# Mutating an antibody Fv against a Bradyrhizobium transcriptional regulator

The target is a transcriptional regulator from Bradyrhizobium, possibly a single domain of it: MRYEKQTFVEKARLAWGTPAPDWIQVLAEEADRVTATRAAKNIGYSAAVLSHVFANNYKGDLGAVEQKVRGALLGVKVMCPVYGEIGRDQCLDLQKNGPPFSSEASGRCYRSCRGIGGIPKCPNSRIPDGAR

The starting Fv, numbered sequentially along each chain: VH: DVQLQESGPSLVKPSQTLSLTCSVTGDSITNNYWSWIRKFPGNRLEYMGYVSASGYAYYNPSLKSRISITRDTSKNQYYLDLNSVTTEDTATYYCANFADDYWGQGTLVTVSA VL: DIVLTQSPATLSVTPGNSVSLSCRASQSVSKYLHWYQQKSHESPRLLIKFASTRVSGIPSRFSGSGSGTDFTLSINSVETEDFGMYFCQQGETWPITFGGGTKLEIK

Backbone model:
């Protein structure tokens, strides 16, 4: 007499055990609420990435996915040395930028994220020391 | 194959900080969450906390502000610091990938004057 | 915190007989109750997850049942390798907690 579709929350708890990390539970709850495709787009990933994350089988940078979820779905803010208080997800997007820069501020952000040009490295950066 | 190994002192004096290292091989610590669990004399288990894939730490409220779990991704290690220990902190300490059921072998830490 | 009460504290059994170990939660943990085995000088090993799902590689003589607050681990035809400690663990509510354990011993 069982016919229920497995939820993304159930998938995630099955693959991550209990506890499932809070951000994975939140992401799975969002995917259950709006669809995996919409939840993925909201955090800047694909439904395929969410599928791998929920299955505990993502081969990319899992910590980056976590930070996007914390910014977009958990409201986590960071203090950017250049742009002030911004969402953590916005911070991660800015770290992907490179030359040519569309503004003087984006050039300062590039240097701050990397700790170059005599500027101390931003504590919010996920860019490895010495990377460009 | 993921392997975890605890290292650190086996004897700590009361009021000092207990500091342990978990060395992980076979996977990057950025690919999962990583836990500390302890087993007291008398076989009681306590989940102490974990550090997330992005470096956020989560602690059992029973340990309040005495606990710190940190990591060094370049060494693929994560750490336990437990401040202001008493003899009641004597236990076998395990590091673990709790999601996938990988455990270190455990290290006995005795807190004694 | 959710308290898990395991009973009995010690269970003496002759190999070949069957046993049941109880775990009772102070509030509902739904199906998020797991069973670990720990033999002397070994790390814990997950046997049963989500109340009744046997982990790959665990012998079929181990089974789990229950939901909500009352859970049972059953071992049919206990073997000498099964002696040791058994712990239940809930994963419904942070912080996760363990039961006090049941020692399964010979005789």
């Amino acid at each position: 007499m069982r016919y229920e579709k497995q939820t993304f929350v159930e998938k995630a708890r099955l693959a991550w055990g209990t506890p499932a990390p809070d951000w994975i539970q939140v992401l799975a709850e969002e995917a259950d609420r709006v669809t995996a495709t919409r939840a993925a787009k909201n955090i800047g990933y694909s439904a395929a990435v969410l599928s791998h994350v929920f299955a505990n089988n993502y081969k990319g940078d899992l910590g980056a996915v976590e930070q996007k979820v914390r910014g977009a779905l958990l409201g986590v803010k960071v203090m950017c040395p250049v742009y002030g208080e911004i969402g953590r997800d916005q911070c991660l997007d800015l770290q992907k930028n490179g030359p040519p820069f569309s503004s003087e501020a984006s050039g300062r952000c590039y240097r701050s994220c990397r700790g170059i040009g005599g500027i101390p490295k931003c504590p919010n950066s996920r860019i490895p020391d010495g990377a460009r | 194959d993921v392997q975890l190994q605890e290292s650190g002192p086996s004897l700590v004096k009361p009021s000092q900080t207990l500091s342990l290292t978990c060395s992980v091989t076979g996977d990057s610590i950025t690919n999962n969450y990583w836990s500390w669990i302890r087993k007291f004399p008398g076989n009681r288990l306590e989940y102490m906390g974990y550090v997330s894939a992005s470096g956020y730490a989560y602690y059992n409220p029973s340990l309040k502000s005495r606990i710190s779990i940190t990591r060094d991704t370049s060494k693929n290690q994560y750490y336990l610091d437990l401040n202001s220990v008493t003899t009641e902190d004597t236990a076998t300490y395990y590091c673990a990938n709790f999601a996938d059921d990988y455990w270190g072998q455990g290290t006995l830490v005795t807190v004694s004057a | 915190d959710i308290v898990l009460t395991q009973s009995p504290a010690t269970l003496s059994v002759t190999p070949g007989n069957s046993v049941s170990l109880s775990c009772r939660a102070s509030q509902s943990v739904s199906k998020y109750l797991h069973w670990y085995q720990q033999k002397s000088h070994e790390s814990p090993r997950l046997l049963i997850k989500f109340a009744s799902t046997r982990v790959s590689g665990i012998p079929s003589r181990f089974s789990g049942s229950g939901s909500g607050t009352d859970f049972t681990l059953s071992i049919n035809s206990v073997e000498t390798e099964d002696f040791g400690m058994y712990f239940c663990q809930q994963g419904e509510t942070w912080p996760i907690t363990f039961g006090g354990g049941t020692k399964l011993e010979i005789k």

All structures and effects on binding described here come from computational prediction, not from experiment.

## Heavy-chain F98->N

Heavy-chain F98->N lowers predicted affinity. In the starting design, this CDR-H3 phenylalanine rests against P19 in a target loop. Asparagine is smaller and polar, and may replace that nonpolar contact with nothing useful, though the model cannot place the variant reliably.

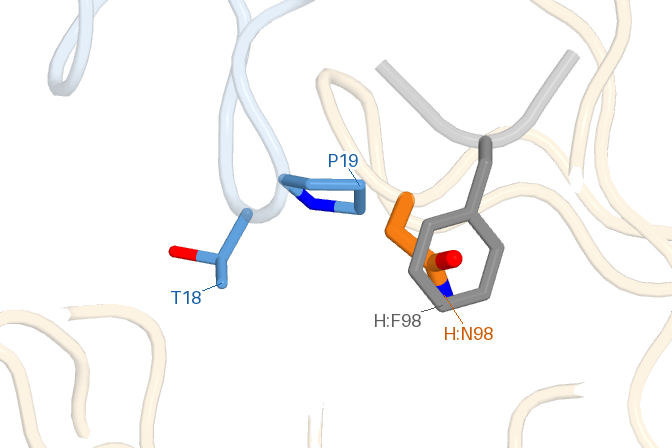
Heavy-chain F98->N near target T18 and P19, with the old side chain gray, the new one orange and target residues blue. Throughout, dashed lines are the polar contacts of just the one model drawn; only those that persist from model to model count as bonds in the text.

## Heavy-chain F98->Y

Heavy-chain F98->Y is also inferior by the score. Tyrosine keeps the ring that meets target P19 and adds only a hydroxyl, yet the binding mode becomes uncertain. The hydroxyl may fit poorly here, and the working design retains phenylalanine.

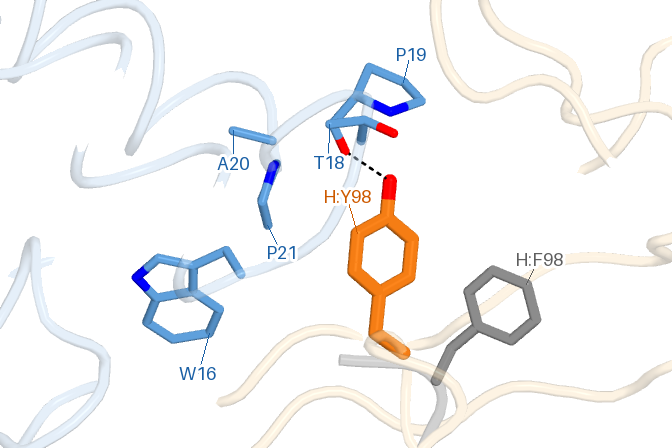
Heavy-chain F98->Y with target W16 and T18 through P21.

## Heavy-chain S52->E + light-chain Y32->R

Heavy-chain S52->E + light-chain Y32->R is expected to reduce affinity sharply. The CDR-H2 serine hydrogen-bonds to target E66, while the CDR-L1 tyrosine lies against target R13 and T18. Each mutation brings a charge close to a like charge, so repulsion is plausible at either site, but no dependable pose emerges to confirm it.

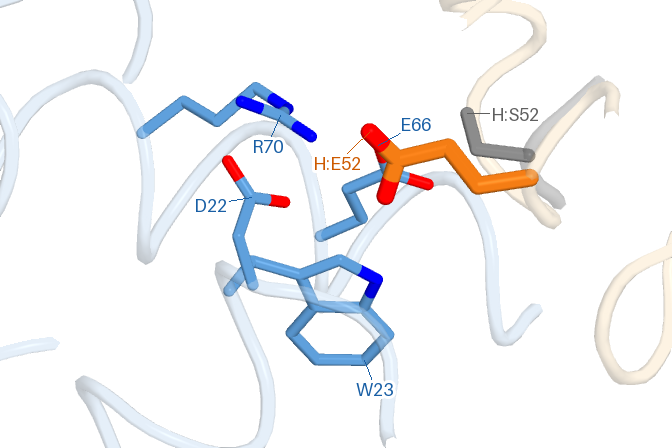
Heavy-chain S52->E, overlaid on the earlier design's pose, with target D22, W23, E66 and R70.

## Heavy-chain S54->Y + light-chain H34->W

Predicted affinity is much lower with heavy-chain S54->Y + light-chain H34->W. The CDR-H2 serine nestles against G63, E66 and Q67 on a target helix, hydrogen-bonding to the last two, and the CDR-L1 histidine bonds to target T18. Larger rings could crowd either site, although the variant's placement is too uncertain to tell.

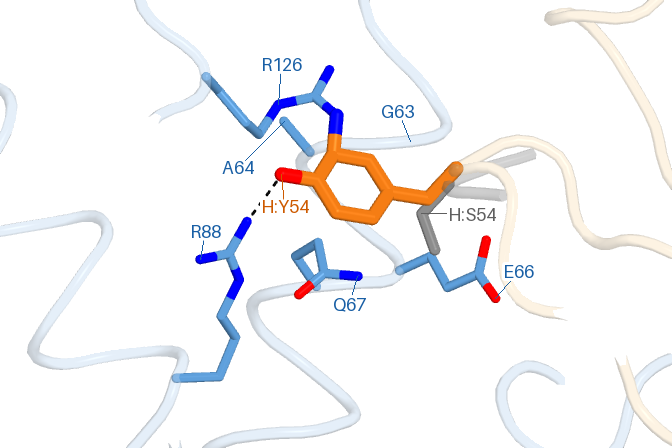
Heavy-chain S54->Y with target residues including G63, E66 and Q67.

## Heavy-chain Y56->M + heavy-chain A99->L

Heavy-chain Y56->M + heavy-chain A99->L is far inferior by the score. In the working design, Y56 of CDR-H2 leans on target R70 and A99 of CDR-H3 touches target W16. Methionine gives up a flat face suited to arginine, and leucine may overfill the alanine's space. The complex is not modelled convincingly, and either could be responsible.

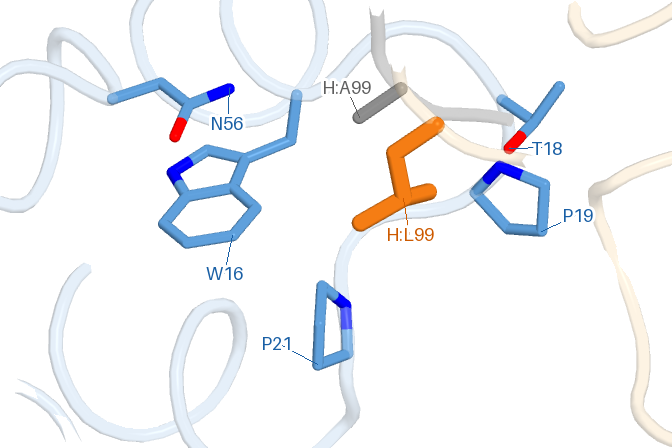
Heavy-chain A99->L with target W16, T18, P19, P21 and N56.

## Heavy-chain Y33->F + light-chain K31->R

The model expects heavy-chain Y33->F + light-chain K31->R to reduce affinity greatly. The CDR-H1 tyrosine contacts target W16 and P21 and hydrogen-bonds to the P19 backbone, whereas the CDR-L1 lysine only grazes target E10. Losing the hydroxyl is a plausible cause, but the pose is unresolved and the arginine may contribute too.

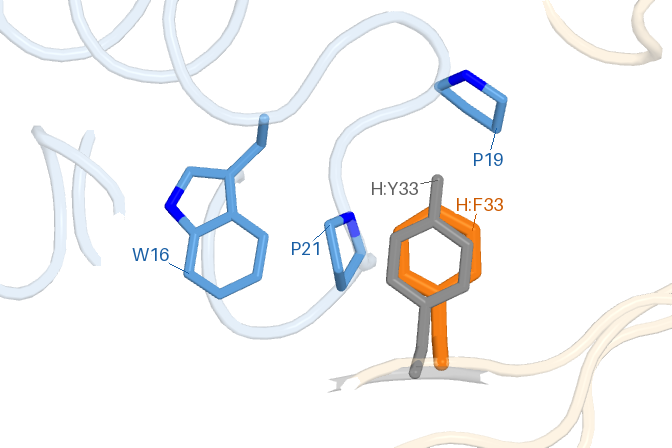
Heavy-chain Y33->F with target W16, P19 and P21.

## Heavy-chain Y56->F + light-chain G91->N

With heavy-chain Y56->F + light-chain G91->N, predicted affinity is far lower. Phenylalanine preserves the ring that meets target R70. The CDR-L3 glycine just brushes target R13 and T18, and a side chain there might clash or strain the backbone. With no trustworthy pose and both changes made together, that remains a guess.

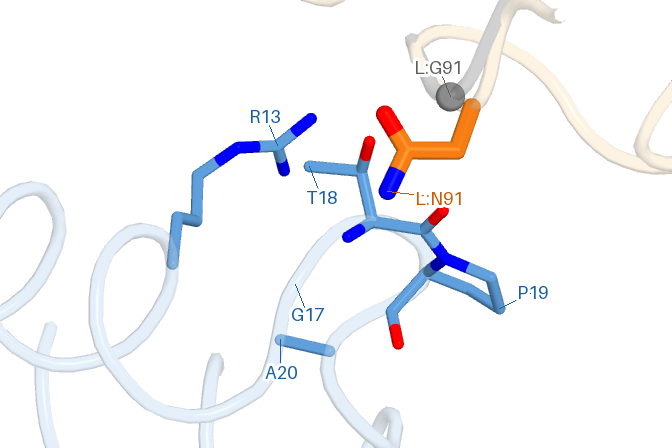
Light-chain G91->N, overlaid on the earlier design's pose, with target R13 and G17 through A20.

## Heavy-chain S54->D + light-chain I96->V

Heavy-chain S54->D + light-chain I96->V proves markedly inferior by the score. Aspartate puts a negative charge where serine bonds to target E66, and valine shortens the CDR-L3 side chain touching target P19. Repulsion or looser packing could explain the loss, but the new contacts cannot be established. The starting Fv remains the working design.

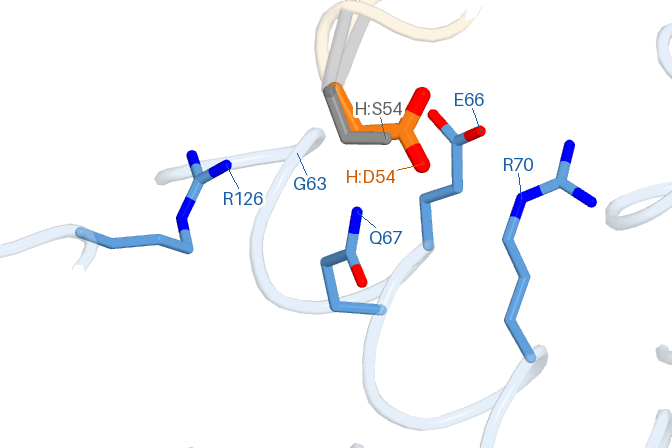
Heavy-chain S54->D, overlaid on the earlier design's pose, with target residues including G63, E66, Q67 and R70.

## Light-chain I96->P

Light-chain I96->P is expected to enhance affinity. Proline sits against target P19 just as isoleucine does, and elsewhere heavy-chain Y50 gains a hydrogen bond to target D22. The proline ring may steady CDR-L3 while keeping a nonpolar surface on the target loop. This variant becomes the working design.

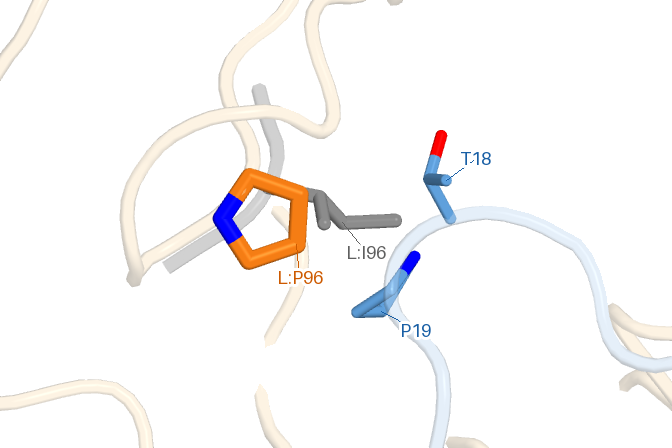
Light-chain I96->P with target T18 and P19.

## Heavy-chain Y50->V

Heavy-chain Y50->V lowers predicted affinity substantially. This CDR-H2 tyrosine rests on target P21 and hydrogen-bonds to both the backbone and side chain of D22. The variant has no well-defined binding mode, probably because valine lacks both the reach and the hydroxyl for these contacts.

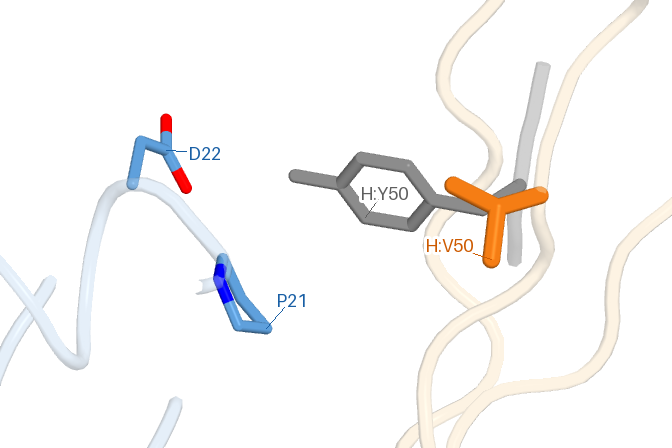
Heavy-chain Y50->V with target P21 and D22.

## Heavy-chain Y33->F

Made alone, heavy-chain Y33->F is inferior by the score. The tyrosine now bonds to the backbone of target W16 and P19. Phenylalanine lies against W16, P19 and P21 but makes neither bond, and heavy-chain Y50 loses its contact with P21. A new bond from the light-chain G91 backbone to target R13 apparently does not compensate, suggesting that the hydroxyl matters.

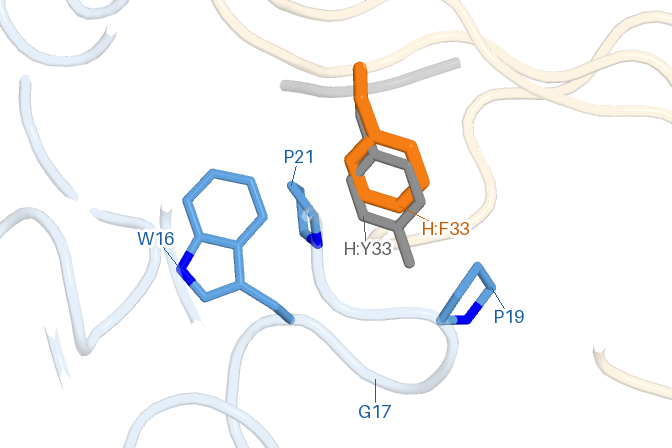
Heavy-chain Y33->F with target W16, G17, P19 and P21.

## Light-chain W94->Y

Predicted affinity is much higher with light-chain W94->Y. The CDR-L3 tryptophan simply rests on target P19, whereas tyrosine covers P19 and A20 and hydrogen-bonds to the backbone of both. Pairing a ring with a well-placed hydroxyl likely suits this loop, which offers nonpolar side chains alongside accessible peptide groups.

Light-chain F50 also picks up target T18, while P19 loses its bond to heavy-chain Y33 and its packing with heavy-chain Y47 and F98. The mutation joins light-chain P96 in the working design.

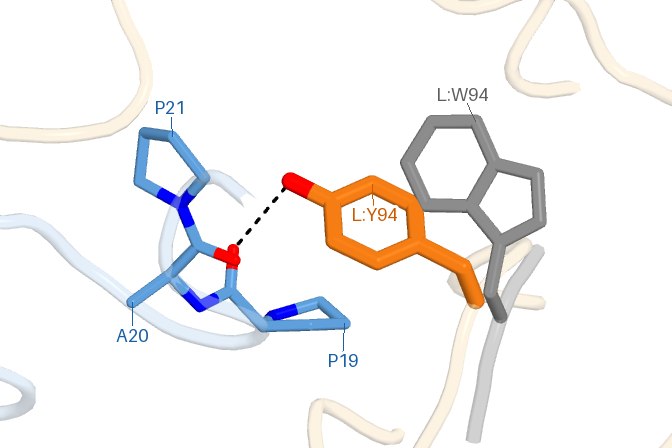
Light-chain W94->Y with target P19, A20 and P21.

## Heavy-chain Y33->M + heavy-chain F98->T

Heavy-chain Y33->M + heavy-chain F98->T is expected to reduce affinity. Methionine keeps the contact with target P21 but loses both the packing and the backbone bond at W16. F98 by now only skims target G17 and T18, and threonine makes no lasting contact. Position 33 gives up more, although the two effects are not separated.

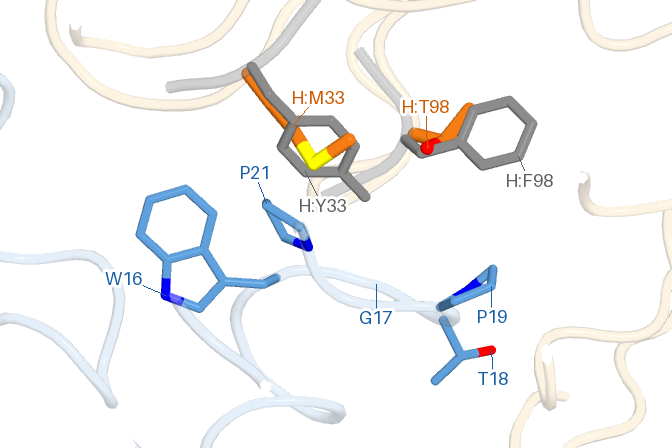
Heavy-chain Y33->M + heavy-chain F98->T with target W16 through P19 and P21.

## Heavy-chain F98->R + heavy-chain D100->K

Heavy-chain F98->R + heavy-chain D100->K is superior by the score. Where phenylalanine hardly reaches the target loop, arginine hydrogen-bonds to the backbone of T18 and P19; its length and multiple donors suit backbone carbonyls. D100 bonds to target N56 in the starting design but has no stable contact by this stage, and lysine only brushes N56.

The arginine's bonds are an appealing explanation, but neither mutation is tested alone. Both enter the working design.

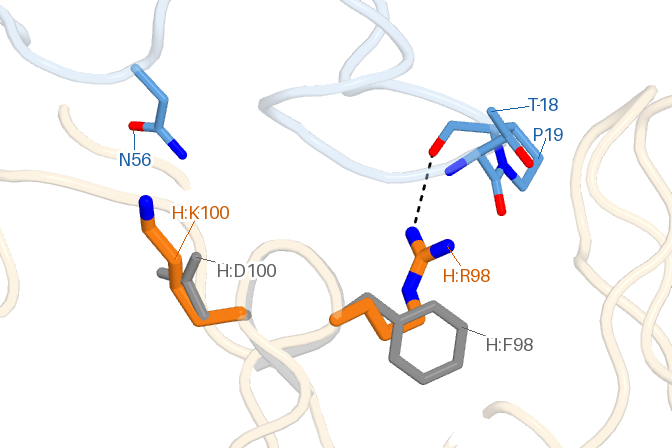
Heavy-chain F98->R + heavy-chain D100->K with target T18, P19 and N56.

## Light-chain T93->N

Light-chain T93->N leaves predicted affinity essentially unchanged. Both side chains make only glancing contact with target P19, so this CDR-L3 position seems to contribute little directly. The working design keeps threonine.

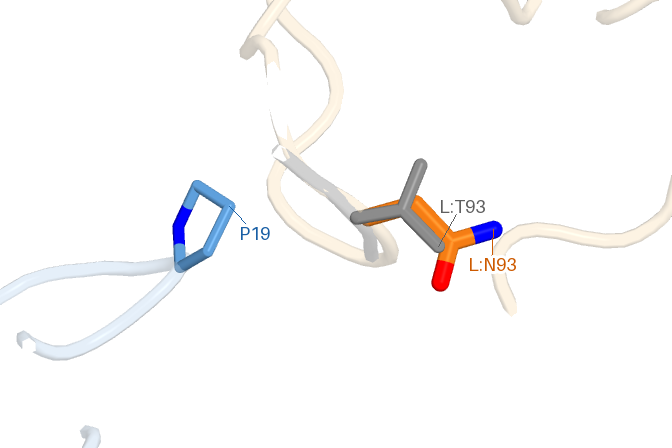
Light-chain T93->N with target P19.

## Heavy-chain S52->L + heavy-chain Y56->F

Predicted affinity is lower for heavy-chain S52->L + heavy-chain Y56->F. Leucine trades the serine's hydrogen bond to target E66 for packing against W23 and E66, while phenylalanine still meets R70. Heavy-chain A53 loses its contact with target L62 and its backbone bond to E66, and heavy-chain S54 comes away from G63.

The bulkier leucine may push CDR-H2 off the helix, though its effect is not isolated. Despite a new salt bridge between light-chain K31 and target E10, the variant is not kept.

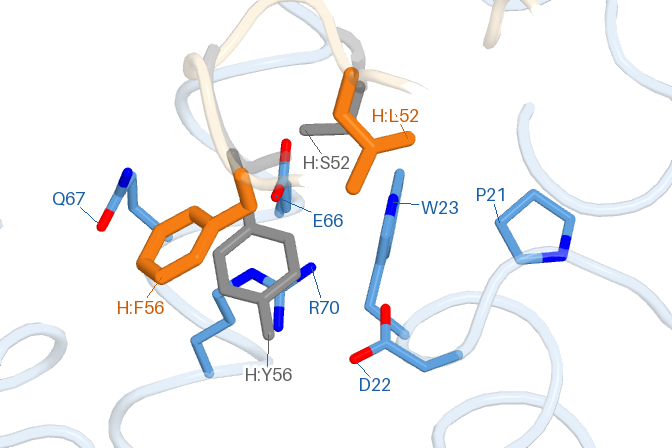
Heavy-chain S52->L + heavy-chain Y56->F with target P21, D22, W23, E66, Q67 and R70.

## The resulting design and the target's preferences

The best design carries light-chain I96->P + light-chain W94->Y + heavy-chain F98->R + heavy-chain D100->K. Its interface is modelled with confidence, and its predicted affinity is far higher than at the start.

Its sequence: VH: DVQLQESGPSLVKPSQTLSLTCSVTGDSITNNYWSWIRKFPGNRLEYMGYVSASGYAYYNPSLKSRISITRDTSKNQYYLDLNSVTTEDTATYYCANRAKDYWGQGTLVTVSA VL: DIVLTQSPATLSVTPGNSVSLSCRASQSVSKYLHWYQQKSHESPRLLIKFASTRVSGIPSRFSGSGSGTDFTLSINSVETEDFGMYFCQQGETYPPTFGGGTKLEIK

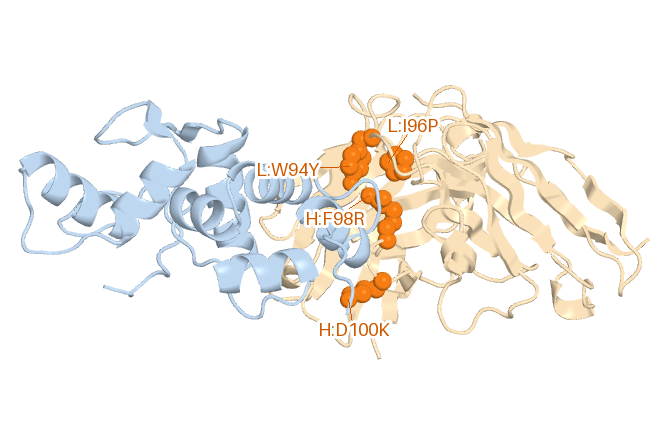
The final complex, with the target pale blue, the binder pale orange and side chains that differ from the start as orange spheres.

The predictions favor a binder that encloses the target's W16 to P21 stretch with rings and hydrogen-bonds to its backbone. Light-chain Y94 and heavy-chain Y33 do both, while light-chain P96 and heavy-chain Y50 cover the target's prolines. Heavy-chain R98, favored together with K100, adds a long donor side chain, and heavy-chain A99 supplies a small contact with W16. Light-chain H34 and Q89 provide polar partners for target T18, and the aromatic light-chain Y32 and F50 extend the interface to R13 and L14.

On the helix bearing target E66, the predictions favor keeping the small heavy-chain S52, A53 and S54, which approach closely and hydrogen-bond to the glutamate, with an aromatic ring at heavy-chain 56 against R70.

They argue against removing the hydroxyl of heavy-chain Y33 or cutting heavy-chain Y50 down to valine. More tentatively, since the evidence comes from paired mutations, they disfavor acidic or bulky residues facing target E66, a positive charge at light-chain 32 beside target R13, and larger side chains at light-chain 34, light-chain 91 or heavy-chain 99.